# Reshaping a minibinder against MESH1

A phenylalanine on the target MESH1 (guanosine-3',5'-bis(diphosphate) 3'-pyrophosphohydrolase) sits beside a histidine at the edge of a leucine-rich patch. A helical minibinder of 63 residues was modelled against this site, and a script chose substitutions, each time applying them to the best design so far. All structures and binding changes described here were computed by a model that evaluated predicted interfaces, and none was measured.

Target sequence: APPPGEQPQRRLGGGDRDGNAEGLHLIEHLLCTRLCARHLSCLSLTTTRGGVARILTHEAGVTDIVVLQAALLHDTVEDTDTTLDEVELHFGAQVRRLVEEVTDDKTLPQLERKRLQVEQAPHSSPGAKLVKLADKLYNLRDLSRCTPEGWSEHRVQEYFEWAAQVVKGLQGTNRQLEEALKQLFKERGLTL

Starting binder sequence: SSEERFRRLFIFLLVTIILQLIKNEDNPEIRRKLMDIIERLKKADSVEEIRELQEETQEVMKQ

This is the structural model for those sequences.
Amino acid sequence: APPPGEQPQRRLGGGDRDGNAEGLHLIEHLLCTRLCARHLSCLSLTTTRGGVARILTHEAGVTDIVVLQAALLHDTVEDTDTTLDEVELHFGAQVRRLVEEVTDDKTLPQLERKRLQVEQAPHSSPGAKLVKLADKLYNLRDLSRCTPEGWSEHRVQEYFEWAAQVVKGLQGTNRQLEEALKQLFKERGLTL
Amino acid sequence: SSEERFRRLFIFLLVTIILQLIKNEDNPEIRRKLMDIIERLKKADSVEEIRELQEETQEVMKQ
């Protein structure tokens, strides 16, 4: 079934040229991660999460390393067997707190998870609001570029409508991200 | 081991972030400092050392 809009998209192949431009040190690092690659490939770290982090750095001007790490990890607990305690052990309490704020409770039905995102948005920490804005921007751009298999235009419009409700609660956080999102919503007849 | 796998993930994530910061950075001295941190991450063998390099990265970006 098509993803519910906040999930990573189906395509994972981005970043290969930009990630490998820096010579032998990068190659040696990639070899190290290749030797332990099983866990890393399960986390799917190279494209979707890289895209959210890229939006934060290149469009929003974010340089806070903790926020950027949370963006790279934001679906890890949802999508893998990685726990929040493991995130805290390895990345620290600040990263754990942000990841927890941006992670859905998968034990709840999808409709309830979407309702909670709307309800919780205005109460998110500033770092979590940044990650959530960039995640919505990434997903809406991806959805606009390529309609997922099996989705109708009605379902796409419903996703945009739900995302607008979430983003409304995130306003006042980052002008660049919010302007980009407003443009996407305007193209769909939506205002915040 | 599980600890070793997560240490390597930590390094990989931090290197990924640093490369994106480099691509957005115009100041060649800052770019050089960030490349040096990547080299040192390659040699890091404890989580504490990686966290120190993360904090150094944050300090470089405040300049």
């Amino acid at each position: 079934a098509p993803p519910p809009g906040e999930q990573p998209q189906r395509r994972l192949g981005g970043g290969d040229r930009d990630g490998n431009a820096e010579g032998l040190h990068l190659i040696e690092h990639l070899l190290c991660t290749r030797l332990c690659a099983r866990h890393l490939s399960c986390l799917s770290l190279t494209t979707t999460r890289g895209g959210v982090a890229r939006i934060l750095t290149h469009e929003a001007g974010v340089t806070d390393i903790v926020v950027l790490q949370a963006a790279l990890l934001h679906d890890t607990v949802e999508d893998t067997d990685t726990t929040l305690d493991e995130v805290e052990l390895h990345f620290g309490a600040q990263v754990r707190r942000l990841v927890e704020e941006v992670t859905d409770d998968k034990t709840l039905p999808q409709l309830e998870r979407k309702r909670l995102q709307v309800e919780q948005a205005p109460h998110s920490s500033p770092g979590a609001k940044l990650v959530k804005l960039a995640d919505k921007l990434y997903n809406l751009r991806d959805l606009s570029r390529c309609t997922p298999e099996g989705w109708s235009e009605h379902r796409v419009q419903e996703y945009f409508e739900w995302a607008a409700q979430v983003v409304k609660g995130l306003q006042g956080t980052n002008r660049q991200l919010e302007e980009a999102l407003k443009q996407l919503f305007k193209e769909r007849g939506l205002t915040l | 081991s599980s600890e070793e796998r997560f240490r390597r993930l930590f390094i990989f994530l931090l290197v990924t972030i640093i490369l994106q910061l480099i691509k957005n950075e115009d100041n060649p001295e800052i770019r050089r400092k960030l490349m040096d941190i990547i080299e040192r991450l390659k040699k890091a063998d404890s989580v504490e050392e990686i966290r120190e390099l993360q904090e150094e990265t944050q300090e470089v970006m405040k300049q």

That phenylalanine is target F91, and at the start it met L9, F10 and L13 of the binder's first helix. The same helix continued past target L72 and L68 toward H58, while the binder's third helix lay against target T63 and I65.

## 1. F12K

Binder F12, in the first helix, rested against target L45 and was replaced by lysine. The substitution was predicted to diminish binding, so the starting design was kept. The binder shifted, and its lysine lay against target I27. A charged side chain was probably a poorer partner than an aromatic ring for this hydrophobic surface.

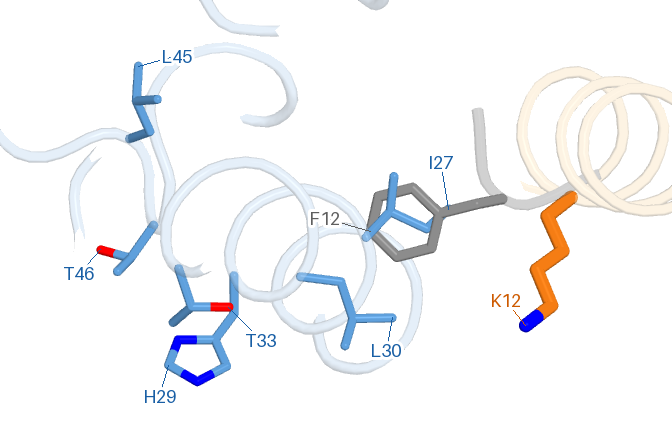
Binder substitution F12K, with the old side chain in gray, the new one in orange, and target residues including I27, L45 and T46 in blue. In every panel, a dashed line is a polar contact in that particular model; the description keeps to bonds found in a majority of the models.

## 2. L9K+V15I

This variant changed two first-helix residues: L9, which touched target L43 and F91, and V15, which had no consistent partner. Predicted binding was about the same, and neither substitution was kept. K9 formed a hydrogen bond to target T82, and I15 reached target L31. These contacts may have offset the loss of the leucine, although the two effects could not be separated.

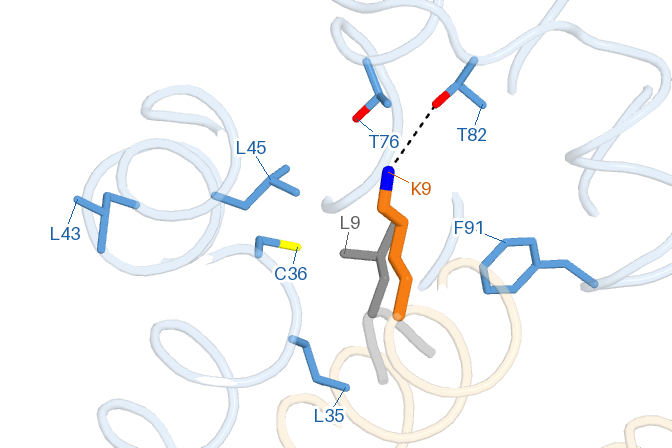
Binder substitution L9K, shown with target L43, T82 and F91.

## 3. L19Y

Tyrosine replaced binder L19, a first-helix residue with no lasting target contact. The predicted effect was neutral, and the starting design stayed. In a shifted pose, the ring met target G23 and I27, and binder F12 and V15 also gained contacts. Touching more of the target did not by itself improve the modelled interaction.

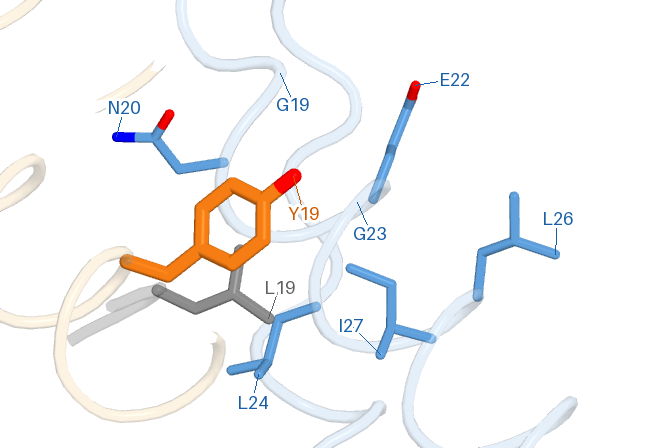
Binder substitution L19Y near target G23 and I27.

## 4. F10M

Binder F10, which lay against target H90 and F91 from the first helix, became methionine. The modelled interaction got stronger, making this the best design so far. M10 kept both partners, while the pose adjusted and binder F12 reached target L31. A flexible, unbranched side chain may have fitted the two target rings more easily than a third rigid ring did.

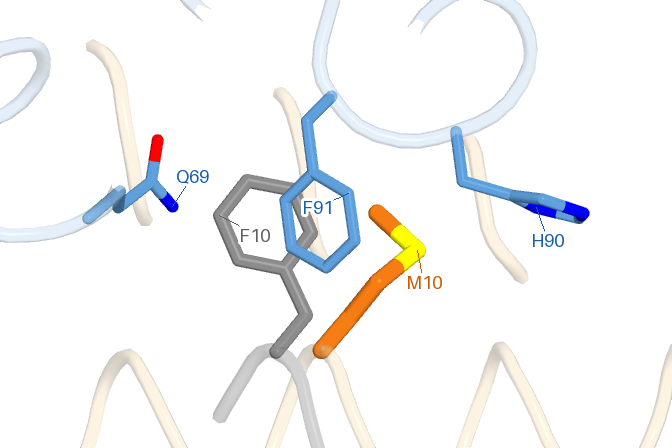
Binder substitution F10M beside target H90 and F91.

## 5. F12K

With M10 carried forward, lysine was tried again at binder F12, which now touched target L31, C42, L45 and T46. The predicted effect was negative, and F12 stayed. K12 found no stable partner, and as the binder moved, its L9 lost target F91. The same result in two backgrounds suggested that this position benefited from hydrophobic bulk.

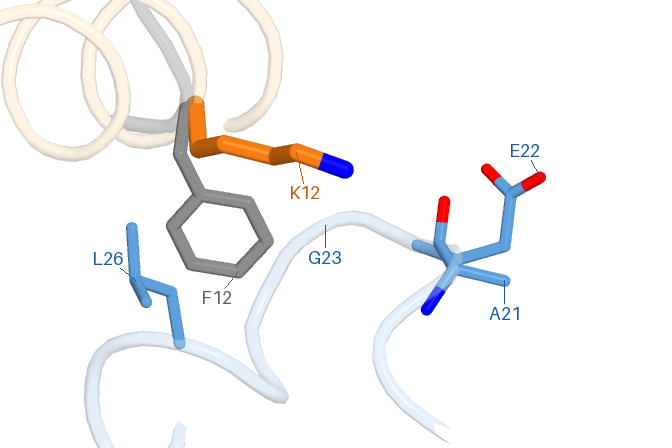
Binder substitution F12K, with the old binder overlaid on the new pose, near target A21, E22, G23 and L26.

## 6. R5A+L13K

In the first helix, R5 touched target H39, and L13 nestled among target L72, L73 and F91. Changing them to alanine and lysine was predicted to diminish binding sharply, and the variant was dropped. The model could not place this binder reliably, so no new contacts could be read. Burying a charge among three hydrophobic side chains was the likelier cause, but R5A was never tested alone.

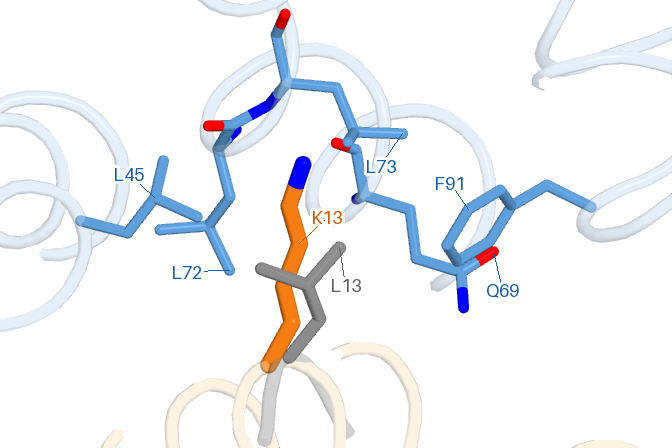
Binder substitution L13K, overlaid on the earlier design's pose, with target L72, L73 and F91.

## 7. F6N

Asparagine replaced binder F6, whose ring lay across target T82, E86 and H90 near the start of the first helix. The modelled interaction got weaker, so F6 was retained. N6 touched only target H90, to which it formed a hydrogen bond, and binder L9 slipped off target F91. The new bond apparently could not make up for the broad surface of the ring.

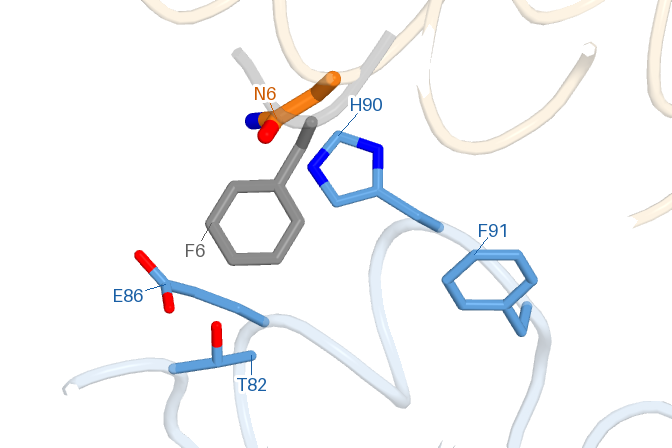
Binder substitution F6N among target T82, E86, H90 and F91.

## 8. K23R

Binder K23, late in the first helix, only grazed target G19 and H58 and was exchanged for arginine. Predicted binding hardly changed, and the substitution was not adopted. R23 came near the likewise positive target R54, and binder N24 lost its packing against target H58. Neither positive side chain seemed to have a useful partner here.

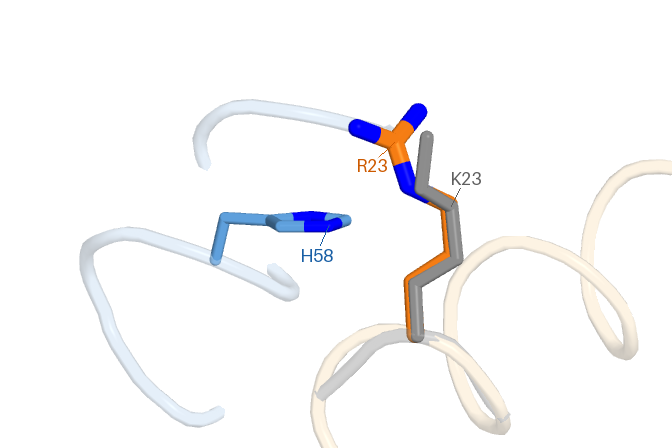
Binder substitution K23R near target H58, with the old binder overlaid on the new pose.

## 9. I17V

In the binder's first helix, I17 contacted target I65, L68, Q69 and L72. Shortening it to valine had a negative predicted effect, and isoleucine stayed. V17 reached only target L68, and the shifted binder lost contacts with target F91 and L31. Valine is just one carbon smaller, but it probably left this pocket underfilled.

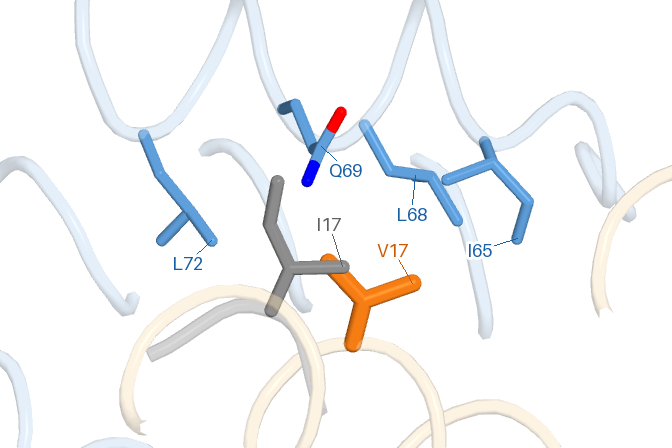
Binder substitution I17V with target I65, L68, Q69 and L72.

## 10. Q58E

Binder Q58, in the third helix, leaned on target I65 and formed a hydrogen bond to its backbone. Glutamate in its place was predicted to diminish binding and was not kept. E58 still touched target I65, but the hydrogen bond was gone. Glutamate has nearly the shape of glutamine but lacks its hydrogen-bond donor, and its charge may also have been unwelcome beside target D64.

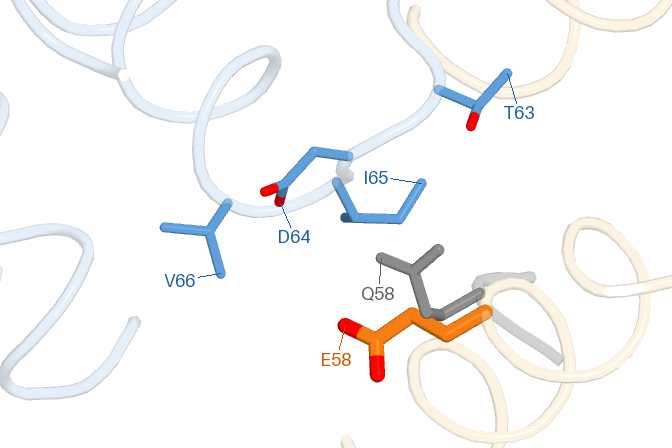
Binder substitution Q58E beside target T63, D64, I65 and V66.

## 11. R7E

This substitution reversed the charge of binder R7, a first-helix residue close to the positive target R34. The modelled interaction weakened, and R7 remained. E7 formed no persistent contact with the target. Removing a repulsion might have been expected to help, and the contacts did not explain the result.

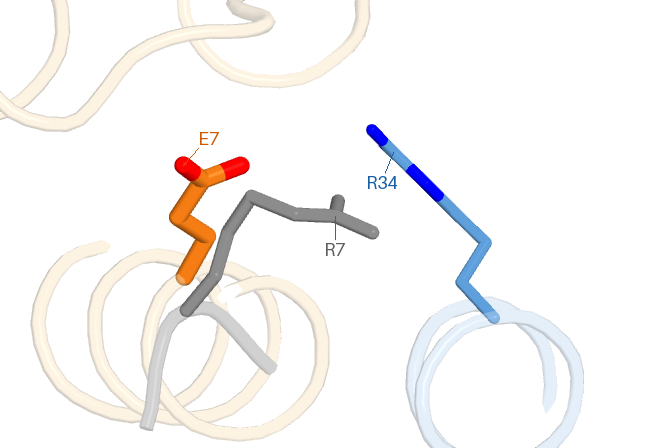
Binder substitution R7E and target R34.

## 12. L13F+L19M

Two first-helix leucines changed together: L13, which faced target L72, L73 and F91, and L19, which by now touched target I27. The predicted effect was negative, so both leucines stayed. F13 kept the same partners, while M19 met target G23. The larger ring may have crowded its pocket, though the methionine could also have contributed.

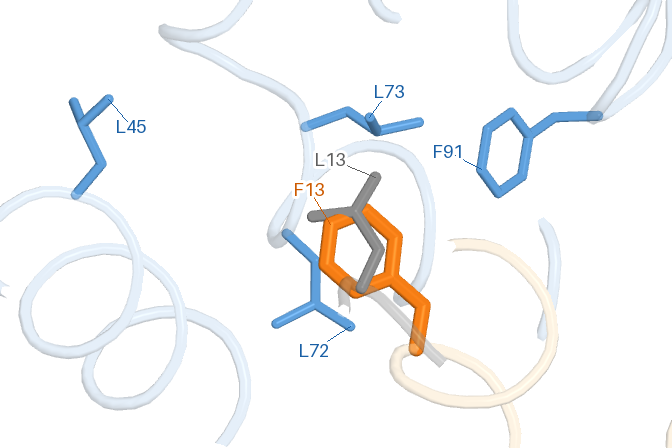
Binder substitution L13F among target L45, L72, L73 and F91.

## 13. I17Q

Glutamine replaced binder I17 in the pocket formed by target I65, L68, Q69 and L72. The modelled interaction got far weaker, and the variant was discarded. No dependable arrangement of the complex emerged. A polar amide is costly to bury without hydrogen-bond partners, and together with I17V this suggested that the pocket needed both sufficient size and hydrophobic character.

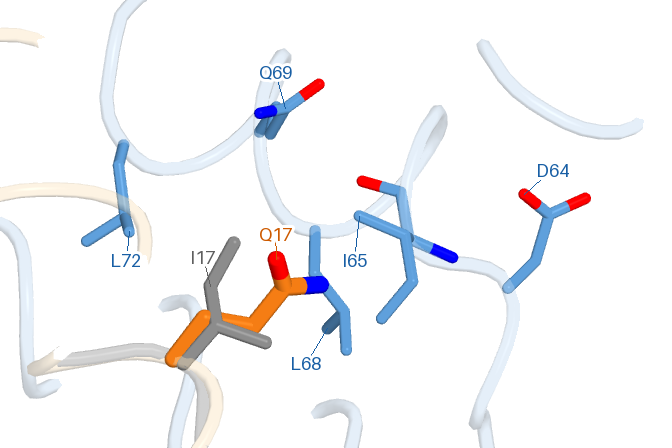
Binder substitution I17Q, overlaid on the earlier design's pose, with target I65, L68, Q69 and L72.

## 14. M10I

Binder M10, lying against target H90 and F91, became isoleucine. This was predicted to diminish binding, and methionine was retained. I10 held the same partners, but the pose moved, with binder F6 losing target T82 and E86 and binder L9 losing target F91. Isoleucine branches next to the backbone and phenylalanine carries a rigid ring, so flexibility plausibly explained why methionine fared better than either.

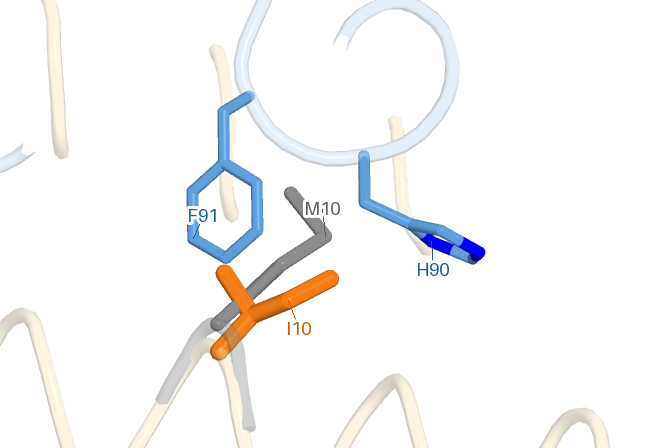
Binder substitution M10I near target H90 and F91, with the old binder overlaid on the new pose.

## 15. M61Q

Near the end of the third helix, binder M61 touched target T63 and was changed to glutamine. The predicted effect was strongly negative, and M61 stayed. Q61 still touched target T63, while the first helix gained contacts with target E28, L35 and C36 and lost packing against target L31 and H58. A nonpolar side chain may have suited this spot better, but the contacts did not account for so large a loss.

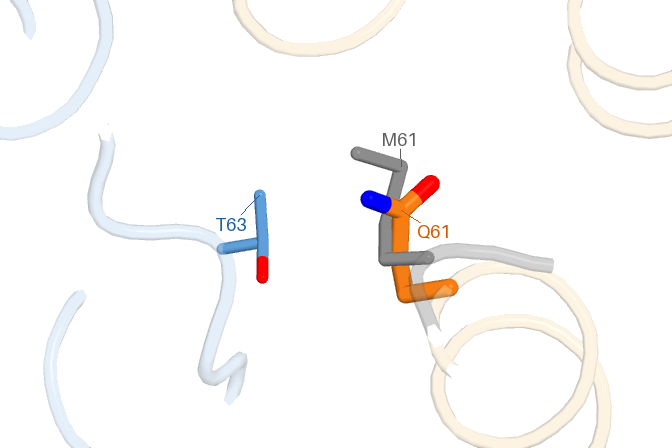
Binder substitution M61Q beside target T63.

## 16. Q20L

Leucine replaced binder Q20, a first-helix residue that touched target A53 and R54 and formed hydrogen bonds to the backbone of target G50 and R54. The substitution was predicted to boost binding greatly, and the variant became the best design so far. In an adjusted pose, L20 lay against target A53, R54, T57 and H58. Even polar and charged residues offer nonpolar surfaces, and covering these probably gained more than the old hydrogen bonds, which had to compete with water.

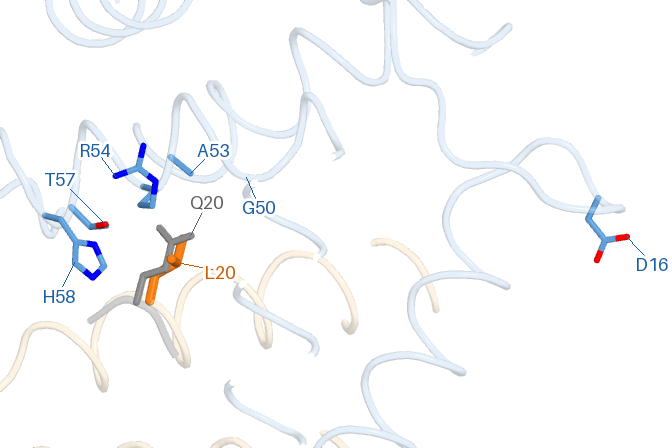
Binder substitution Q20L with target G50, A53, R54, T57 and H58.

## 17. L13V+K23T

With M10 and L20 in place, this variant changed binder L13, which contacted target L72, L73 and F91, and binder K23, which now rested on target H58. The modelled interaction got stronger, and both substitutions were kept. V13 met target Q69, L72 and F91, and T23 formed a hydrogen bond to target H58.

As the pose shifted, binder R5 gained a salt bridge to target D81, and binder L9 and L21 reached target L73 and L68, respectively. Binder Q54 lost its contacts with target I65 and Q69. The smaller valine may have let the helix settle differently, or the threonine's hydrogen bond may have helped, but neither substitution was tested alone.

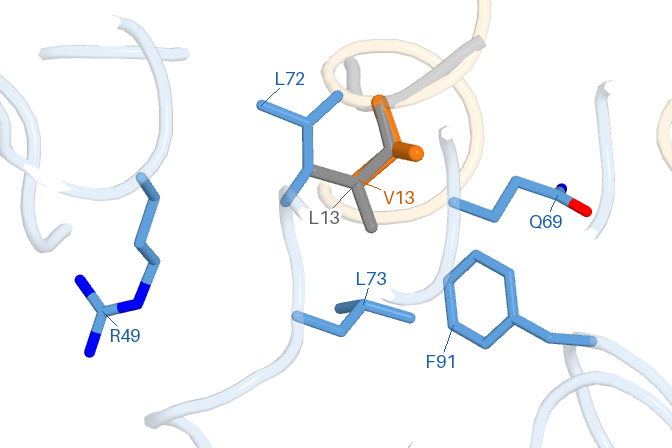
Binder substitution L13V among target Q69, L72, L73 and F91.

## The final design

The best design overall carried F10M+L13V+Q20L+K23T. It was predicted to bind far better than the starting design, and its interface was modelled with confidence.

Final binder sequence: SSEERFRRLMIFVLVTIILLLITNEDNPEIRRKLMDIIERLKKADSVEEIRELQEETQEVMKQ

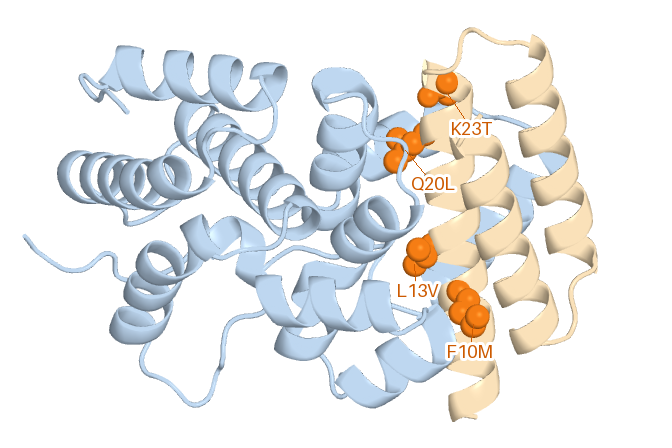
The whole final complex, with the target in pale blue, the binder in pale orange, and side chains that differ from the start as orange spheres.

## What this target wants from a binder

The predictions favored a hydrophobic stripe along the binder's first helix, with each side chain fitted to its site. Around target H90 and F91, that meant a broad ring at binder position 6 and a flexible methionine at 10. Isoleucine at 17 suited the pocket by target L68 and L72, and phenylalanine at 12 did better than lysine. Leucine at 20, facing target A53, R54, T57 and H58, gave the largest predicted gain. A compact hydrophobic residue at 13 and a small hydrogen-bonding one at 23 were favored as a pair. On the binder's third helix, the model preferred glutamine at 58, bonded to the backbone of target I65, and methionine at 61, against target T63.

The predictions argued against polar replacements at binder positions 6, 17 and 61, a smaller residue at 17, isoleucine at 10, and glutamate at 7 or 58. Lysine and phenylalanine at 13 also looked unfavorable, although each came with a second substitution. Across this site, well-fitted nonpolar side chains were generally favored, and an added contact or hydrogen bond was no guarantee of stronger predicted binding.